The site considered here on the photosystem II reaction center protein Psb28 of Cyanidioschyzon merolae posed a problem of mixed chemistry. Nonpolar side chains lay among charged ones and exposed backbone groups, across helix, strand and loop, so an antibody Fv had to cover the former without stranding the latter. No binding was measured; all structures and outcomes described here were computed.

The target sequence was: MASIQFIQGVDEDIIPTVRLTRSRDGQTGTAVFRFVQPKLLQQQGEITGMYMIDEEGEIVTREVQAKFVNGQPQIIEALYVMKNAQAWERFMRFMNRYAEAKGLSFQRS

The starting Fv was: VH: QVQLVQSGAEVKKPGASVKVSCKAFGYTFTDHLIHWVRQAPGQGLEWVGWIDPDDGNTRYAQKFQGRVTMTRDTSISTAYMELSRLRSDDTAVYYCARLASRKKPALDSWGQGTMVTVSS VL: DIQMTQSPSSVSASVGDRVTIACQASQYVFFFLNWYQQRPGKAPQLLIYKAKTLQSGVPSRFSGSGSGTDFTLTINSLQPEDFATYYCQQLLNGLSTFGGGTKLEIK

Predicted starting complex, target first:
């Protein structure tokens, strides 16, 4: 089952917003994930990345930032850069599985 | 069988508010989001927002933020949409519709519509 | 907000014709794209969900294709009851928008 984790072994239950861009030649792409009040903000542990996990294995991005509201970390943004068409296609397979499992149409707040 | 029954037509003056009801039959009310969609005369469909009847959580189209309030009463399986500070361009048929499920993210049952007319 | 551009805005066709209607999203919406039919004076009815899957009871002459940003509704062998207005709808990131509609008229 497709899932996203910030802490190894702990599924993130907050469904992110996702915005995709792709170059015109199809060789590169960028995905921006935004999690509002994810559970990782309530836990101890060093965040080393965002893990996109499915039956094919893991996709990892280390470009993860906390965003603050009123001095408190309320939002996690993650940037995943796809440097070739193979990475784009692998990512799209993960996203289709994740969207089916978690439902991107159900993102709240 | 699934059915959504809406309240009757309303005539309002500019600056007033309207509250439309949508009563659900034939399914577990708290298991499905209720969406609200409007249609001005001769125009296309416009999404207003949704409410989750289970916890009361809502999401509104940006255009309606600050003017629309969606609520529900789970004891009578009824959803409500209230639109405030009405203007003539809020004249439309207002539909409620049920979201089928996470695996079927589509509006598979619609109410009959409620005409709201805003005129001086 | 994701904008949905639907084309054409109207089409005239005869019974038996094949009609295609296009819908384009301003951002990727994956498979979160639905099609609705609305007959005059009636509430919309679901035809196709998840871009390609027919709703129960919808005739097989209707089909959907596409993913991502570009989607098509096709009606093969048009019937008299198919003269209606058709809308696409996206549902991504907990939000929704409809296309502007395509009115299908008898020639």
């Amino acid at each position: 089952m497709a899932s996203i984790q910030f802490i190894q072994g702990v599924d993130e239950d907050i469904i992110p917003t996702v915005r995709l861009t792709r170059s015109r030649d199809g060789q590169t792409g960028t995905a921006v994930f935004r999690f509002v009040q994810p559970k990782l903000l309530q836990q101890q542990g060093e965040i080393t990345g965002m893990y996109m996990i499915d039956e094919e294995g893991e996709i990892v991005t280390r470009e993860v930032q906390a965003k603050f509201v009123n001095g408190q970390p309320q939002i996690i943004e993650a940037l995943y850069v796809m440097k070739n068409a193979q990475a784009w296609e692998r990512f799209m397979r993960f996203m289709n599985r994740y969207a089916e499992a978690k439902g991107l149409s159900f993102q709240r707040s | 069988q699934v059915q959504l029954v809406q309240s009757g037509a309303e005539v309002k003056k500019p600056g007033a508010s309207v509250k439309v009801s949508c009563k659900a039959f034939g399914y577990t009310f708290t298991d499905h989001l209720i969406h609200w969609v409007r249609q001005a005369p001769g125009q296309g469909l416009e999404w207003v927002g949704w409410i989750d009847p289970d916890d009361g959580n809502t999401r509104y189209a940006q255009k309606f933020q600050g003017r629309v309030t969606m609520t529900r009463d789970t004891s009578i399986s009824t959803a409500y949409m209230e639109l405030s500070r009405l203007r003539s361009d809020d004249t439309a048929v207002y539909y409620c519709a049920r979201l089928a499920s996470r695996k079927k993210p589509a509006l598979d049952s619609w109410g009959q519509g409620t005409m709201v007319t805003v005129s001086s | 907000d994701i904008q949905m551009t639907q084309s054409p805005s109207s089409v005239s066709a005869s019974v038996g014709d094949r009609v295609t209607i296009a819908c384009q999203a301003s951002q990727y919406v994956f498979f979160f794209l639905n099609w609705y039919q609305q007959r005059p004076g009636k509430a919309p009815q679901l035809l196709i969900y998840k871009a390609k899957t027919l709703q129960s009871g919808v005739p097989s002459r209707f089909s959907g294709s596409g993913s991502g940003t570009d989607f098509t509704l096709t009606i093969n062998s048009l019937q008299p009851e198919d003269f209606a207005t058709y809308y696409c709808q996206q549902l991504l990131n907990g939000l929704s928008t409809f296309g502007g509609g395509t009115k299908l008229e008898i020639k």

Numbering is sequential along each chain. Binder residues are marked heavy or light, and all others belong to the target. Each variant was made from and compared with the reference, the best design up to that point.

The first change, light L92→F, replaced a CDR-L3 leucine that rested against target L104. The variant behaved in prediction as a severely compromised binder. It could not be placed on the target with confidence, which suggested that the larger, rigid ring did not fit the leucine's space.

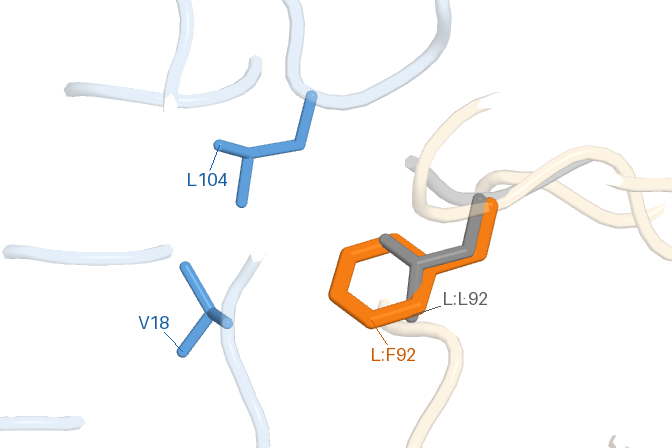
Light L92→F near target V18 and L104, with the old side chain gray, the new one orange and target residues blue. Only one of the repeated predictions is pictured each time, with dashes for its possible hydrogen bonds; the description keeps to bonds found in a majority of the models.

Heavy K103→N altered a CDR-H3 lysine that only grazed target E100. In this binder, the change reduced predicted binding. Asparagine stayed at the margin of E100, while light F30 lost M92 and light F32 lost G103. The lysine's charge may have attracted the glutamate even without close contact.

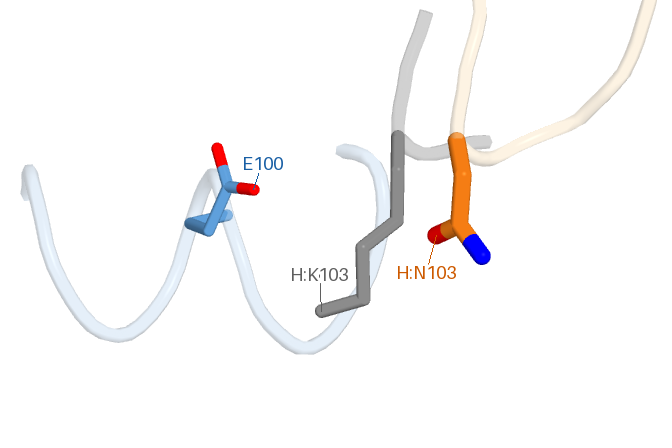
Heavy K103→N near target E100.

Heavy P105→S replaced a CDR-H3 proline that scarcely reached target S105. The variant probably bound worse, according to the model. The two serines formed a hydrogen bond, but light F30, F31 and F32 each lost a contact, a cost that may have outweighed the gain.

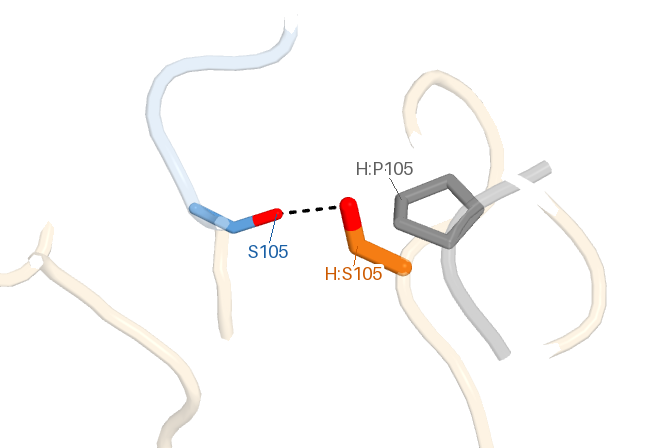
Heavy P105→S near target S105.

Light Q27→M changed a CDR-L1 glutamine that lay against target R19 and hydrogen-bonded to it. The variant was predicted to be roughly equivalent to the reference. Methionine kept the packing without the hydrogen bond, implying that the bond contributed little.

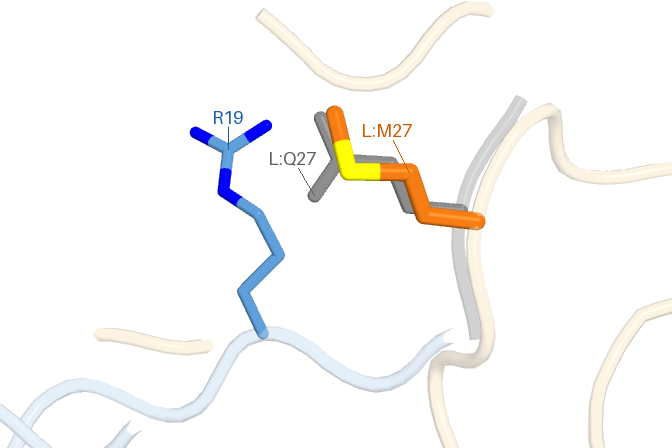
Light Q27→M beside target R19.

Heavy R102→P removed a CDR-H3 arginine that donated a hydrogen bond to the backbone of target K102. The change did not appreciably alter computed binding. Proline met G103 and formed a backbone hydrogen bond with L104, perhaps offsetting the lost bond and light F31's separation from A99 and E100.

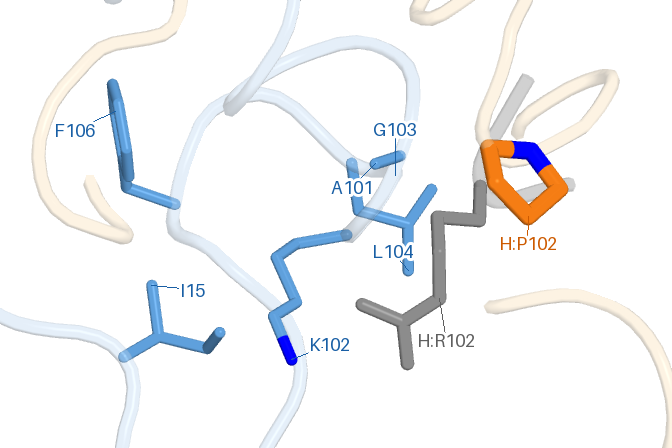
Heavy R102→P with target K102, G103 and L104.

Light Q27→Y placed an aromatic residue where glutamine had engaged target R19. This variant was expected to bind worse. Tyrosine lay against R19 and L20 and hydrogen-bonded to the backbone of L20 and T21, so the local contacts did not explain the decline. Repulsion may have contributed, since heavy R102 now approached target R108.

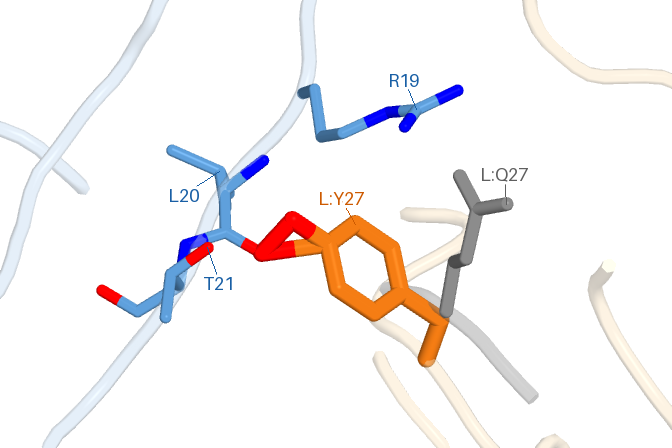
Light Q27→Y with target R19, L20 and T21.

Heavy R102→F exchanged the arginine bonded to the target K102 backbone for a nonpolar ring. The modelled variant behaved as a compromised binder. Phenylalanine touched G103 and F106, while light F32 lost G103; the new packing apparently did not repay what was given up.

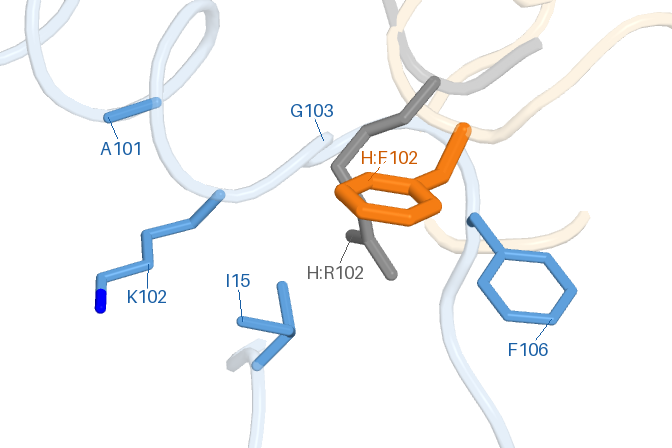
Heavy R102→F with target K102, G103 and F106.

Heavy R102→Y replaced the same backbone-binding arginine with a ring bearing a hydroxyl. Predicted binding remained about the same. Tyrosine lay against target R108, and heavy H35 and W50 gained contact with F106. Arginine thus seemed dispensable, although the contacts did not clearly explain why proline and tyrosine were tolerated and phenylalanine was not.

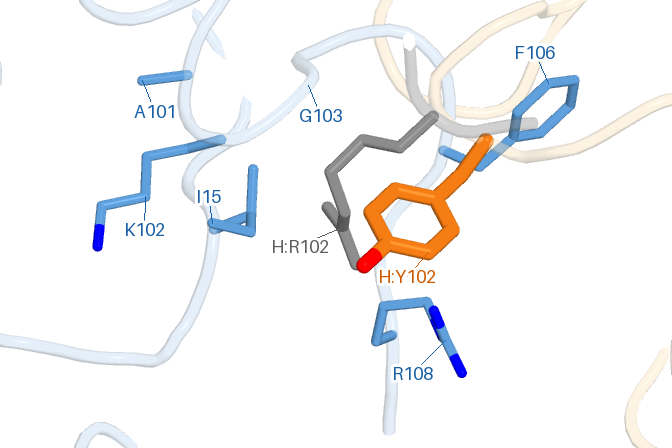
Heavy R102→Y with target K102, F106 and R108.

Heavy D52→K reversed the charge of a CDR-H2 aspartate that formed a salt bridge with target R108. The variant was predicted to bind far worse, and no reliable arrangement of the complex emerged. The likely cause was that an attractive pair had become two neighboring positive charges.

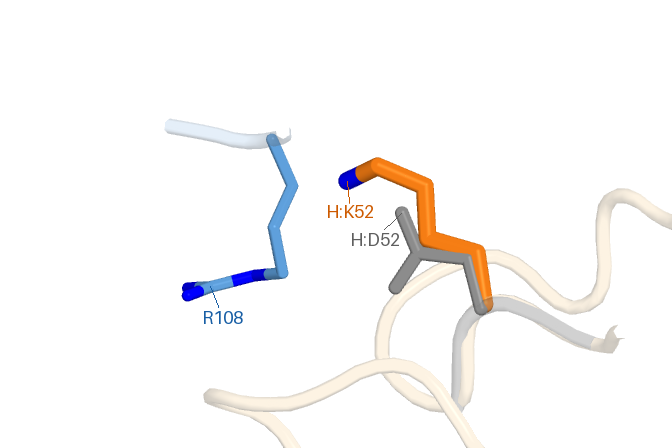
Heavy D52→K near target R108, with the old binder laid onto the new pose.

Heavy R59→H altered a CDR-H2 residue with no consistent target contact. The variant behaved in the model much like the reference. Histidine also stayed clear of the target, which probably explained the tolerance; a new salt bridge between heavy D54 and target R108 brought no evident net gain.

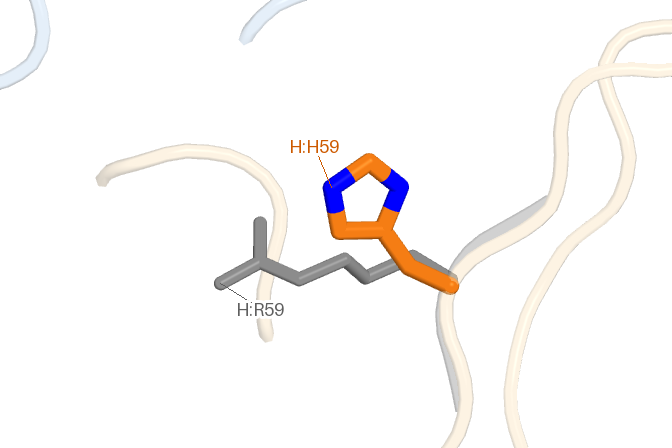
Heavy R59→H, with the old binder laid onto the new pose and no target residue close enough to draw.

Light L92→W put the largest aromatic side chain in place of the leucine touching target L104. The change sharply reduced predicted binding. As with phenylalanine, the model found no dependable placement, again suggesting limited room.

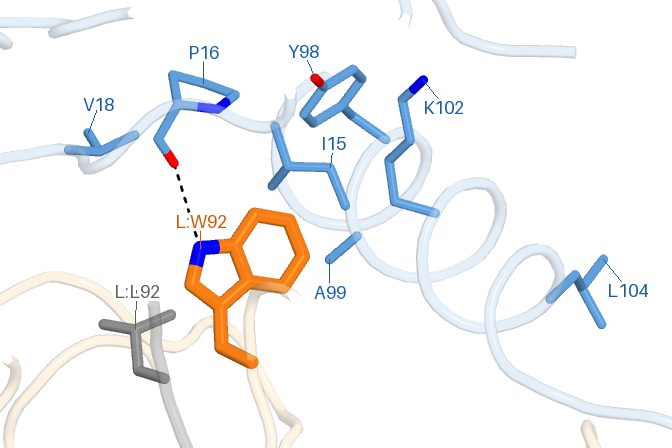
Light L92→W with target V18, Y98, A99 and L104.

Light L95→E introduced a negative charge at a CDR-L3 position without a persistent target contact. The variant was computed to be an improved binder and became the reference. Glutamate made no steady contact either, leaving the gain unexplained by the interface. Better solvation or distant attraction to the site's arginines remained possible.

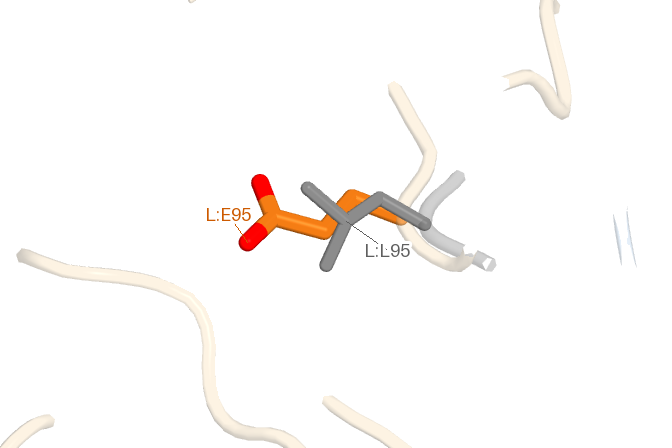
Light L95→E, with no target residue close enough to draw.

Heavy S101→M lengthened a CDR-H3 side chain that just brushed target F106. In this binder, the change left modelled binding essentially unaltered and was not retained. Methionine found no stable partner, and contacts gained around R108 may have balanced those lost at K102 and W88.

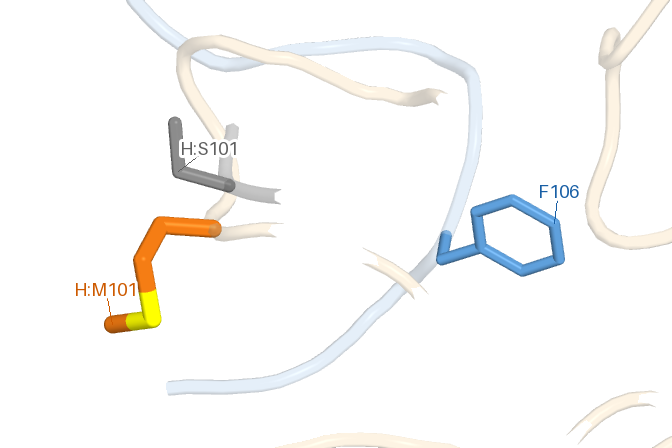
Heavy S101→M near target F106.

Light L91→T changed a CDR-L3 leucine that touched target S105 and hydrogen-bonded to it through its own backbone. The variant probably bound better, by prediction, and became the reference, with light L95→E retained. Threonine kept the backbone bond, added a side-chain hydrogen bond to target S105 and contacted F106, as heavy P105 now also did. A small hydroxyl-bearing residue seemed better matched to the target serine.

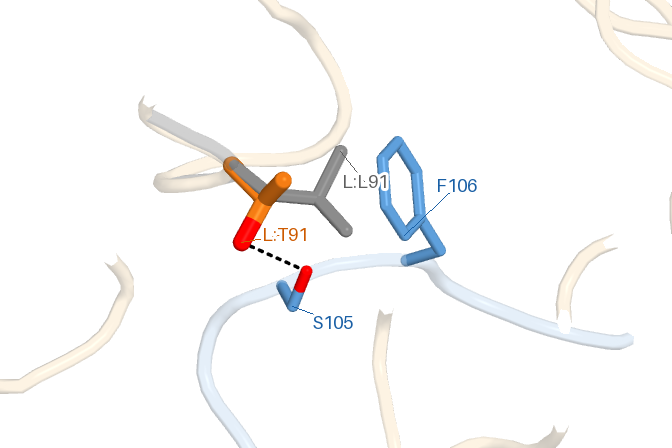
Light L91→T with target S105 and F106.

Heavy H35→R replaced a CDR-H1 histidine that, in this reference, lay against target F106. The variant behaved as a much poorer binder in prediction, with no trustworthy bound structure. A long, charged side chain was probably difficult to bury beside the phenyl ring.

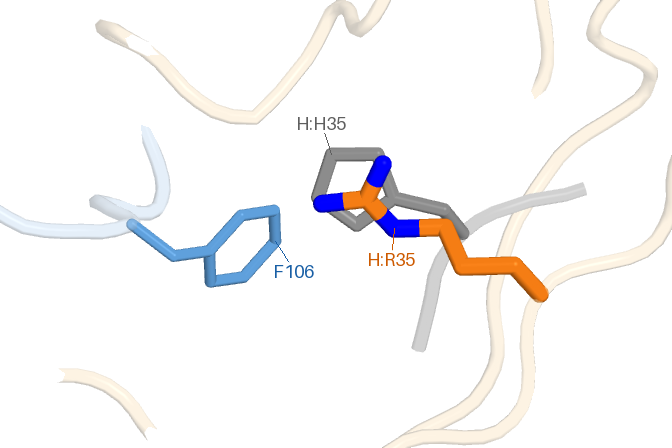
Heavy H35→R beside target F106.

Light L92→F was then made alongside light T91 and E95, where the leucine still contacted target L104. The change greatly reduced computed binding. Phenylalanine met V18 and M95 instead of L104, and heavy P105 lost its packing against target S105 and F106. Accommodating the ring appeared to disturb the neighboring interface.

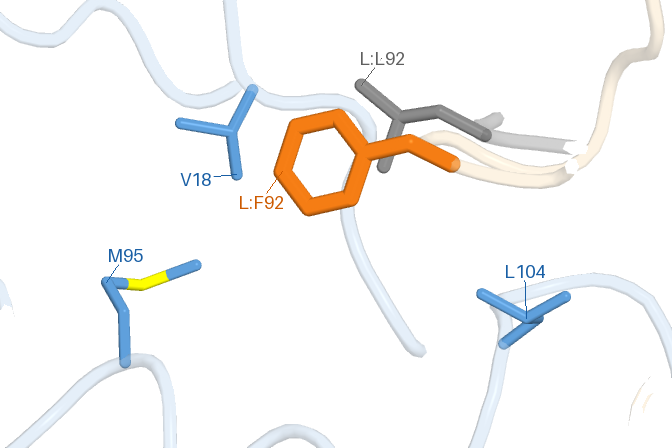
Light L92→F with target V18, M95 and L104.

Heavy P105→S was also repeated in this background, where the proline rested against target S105 and F106. The variant was predicted to bind slightly better and became the reference. Serine hydrogen-bonded to target S105 and kept the F106 contact, while heavy R102 engaged F106 and heavy D54 formed a salt bridge with R108. The CDR-L1 losses seen earlier did not recur, suggesting that one or both retained light-chain changes had made the serine easier to accommodate.

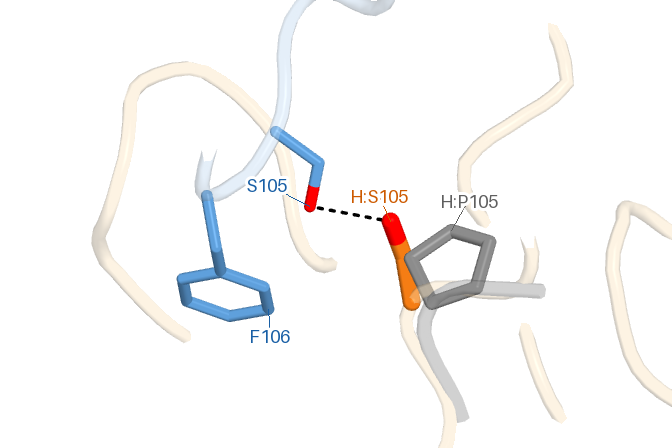
Heavy P105→S with target S105 and F106.

Light L92→F was introduced into the updated reference, again replacing a leucine against target L104. The modelled variant behaved as a badly compromised binder. Here the ring kept contact with L104, but heavy R102 left F106 and the bridge from heavy D54 to R108 disappeared. Touching L104 was evidently insufficient, and side-chain shape probably mattered as well.

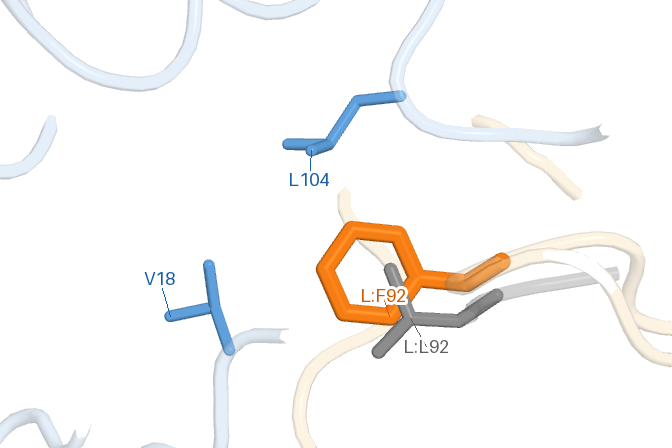
Light L92→F with target V18 and L104.

Light F31→A removed a CDR-L1 ring that covered A99 and E100 on the target helix. The change reduced predicted binding. Alanine made no lasting contact, and light F30 and F32 lost L104 and G103, respectively. The ring may therefore have both covered the helix and supported its neighbors.

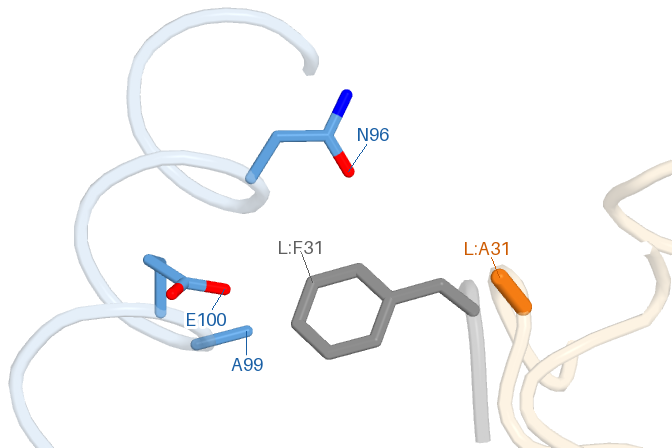
Light F31→A with target N96, A99 and E100.

The best design overall combined light L95→E, light L91→T and heavy P105→S. It was predicted to bind far better than the starting Fv, and its interface was modelled with confidence.

Its sequence was: VH: QVQLVQSGAEVKKPGASVKVSCKAFGYTFTDHLIHWVRQAPGQGLEWVGWIDPDDGNTRYAQKFQGRVTMTRDTSISTAYMELSRLRSDDTAVYYCARLASRKKSALDSWGQGTMVTVSS VL: DIQMTQSPSSVSASVGDRVTIACQASQYVFFFLNWYQQRPGKAPQLLIYKAKTLQSGVPSRFSGSGSGTDFTLTINSLQPEDFATYYCQQTLNGESTFGGGTKLEIK

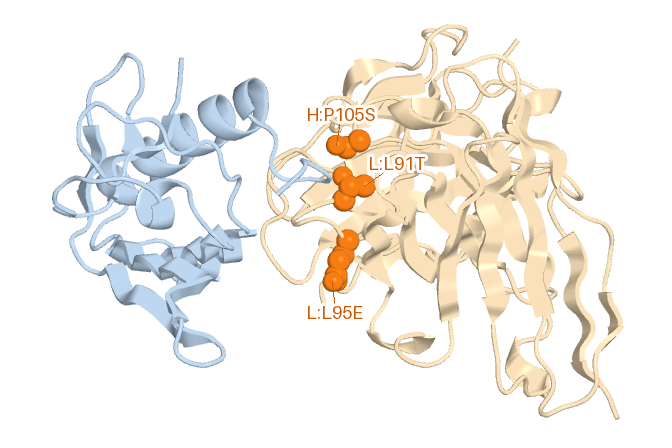
The whole final complex, with the target pale blue, the binder pale orange and side chains differing from the start as orange spheres.

Taken together, the predictions favored a binder fitted closely to the target loop from L104 to R108. Target L104 was best met by leucine at light 92, and target S105 by small hydroxyl-bearing residues: threonine at light 91 and, marginally and only in the later background, serine at heavy 105. Target F106 was surrounded by heavy L33, H35, W50 and L99, while R108 paired with the acidic heavy D52, D54 and D55. Beside this loop, the aromatic residues light Y28, F30, F31 and F32 covered the helix and adjoining surface, light K50 paired with E100, and light N93 and G94 hydrogen-bonded to the target backbone, although most of these positions were never varied. The predictions also preferred glutamate at light 95 and lysine at heavy 103, and tolerated some substitutions at light 27 and heavy 59, 101 and 102. They most strongly disfavored aromatic bulk at light 92 and long, positively charged side chains at heavy 35 or 52, and more moderately disfavored tyrosine at light 27, phenylalanine at heavy 102 and loss of the ring at light 31.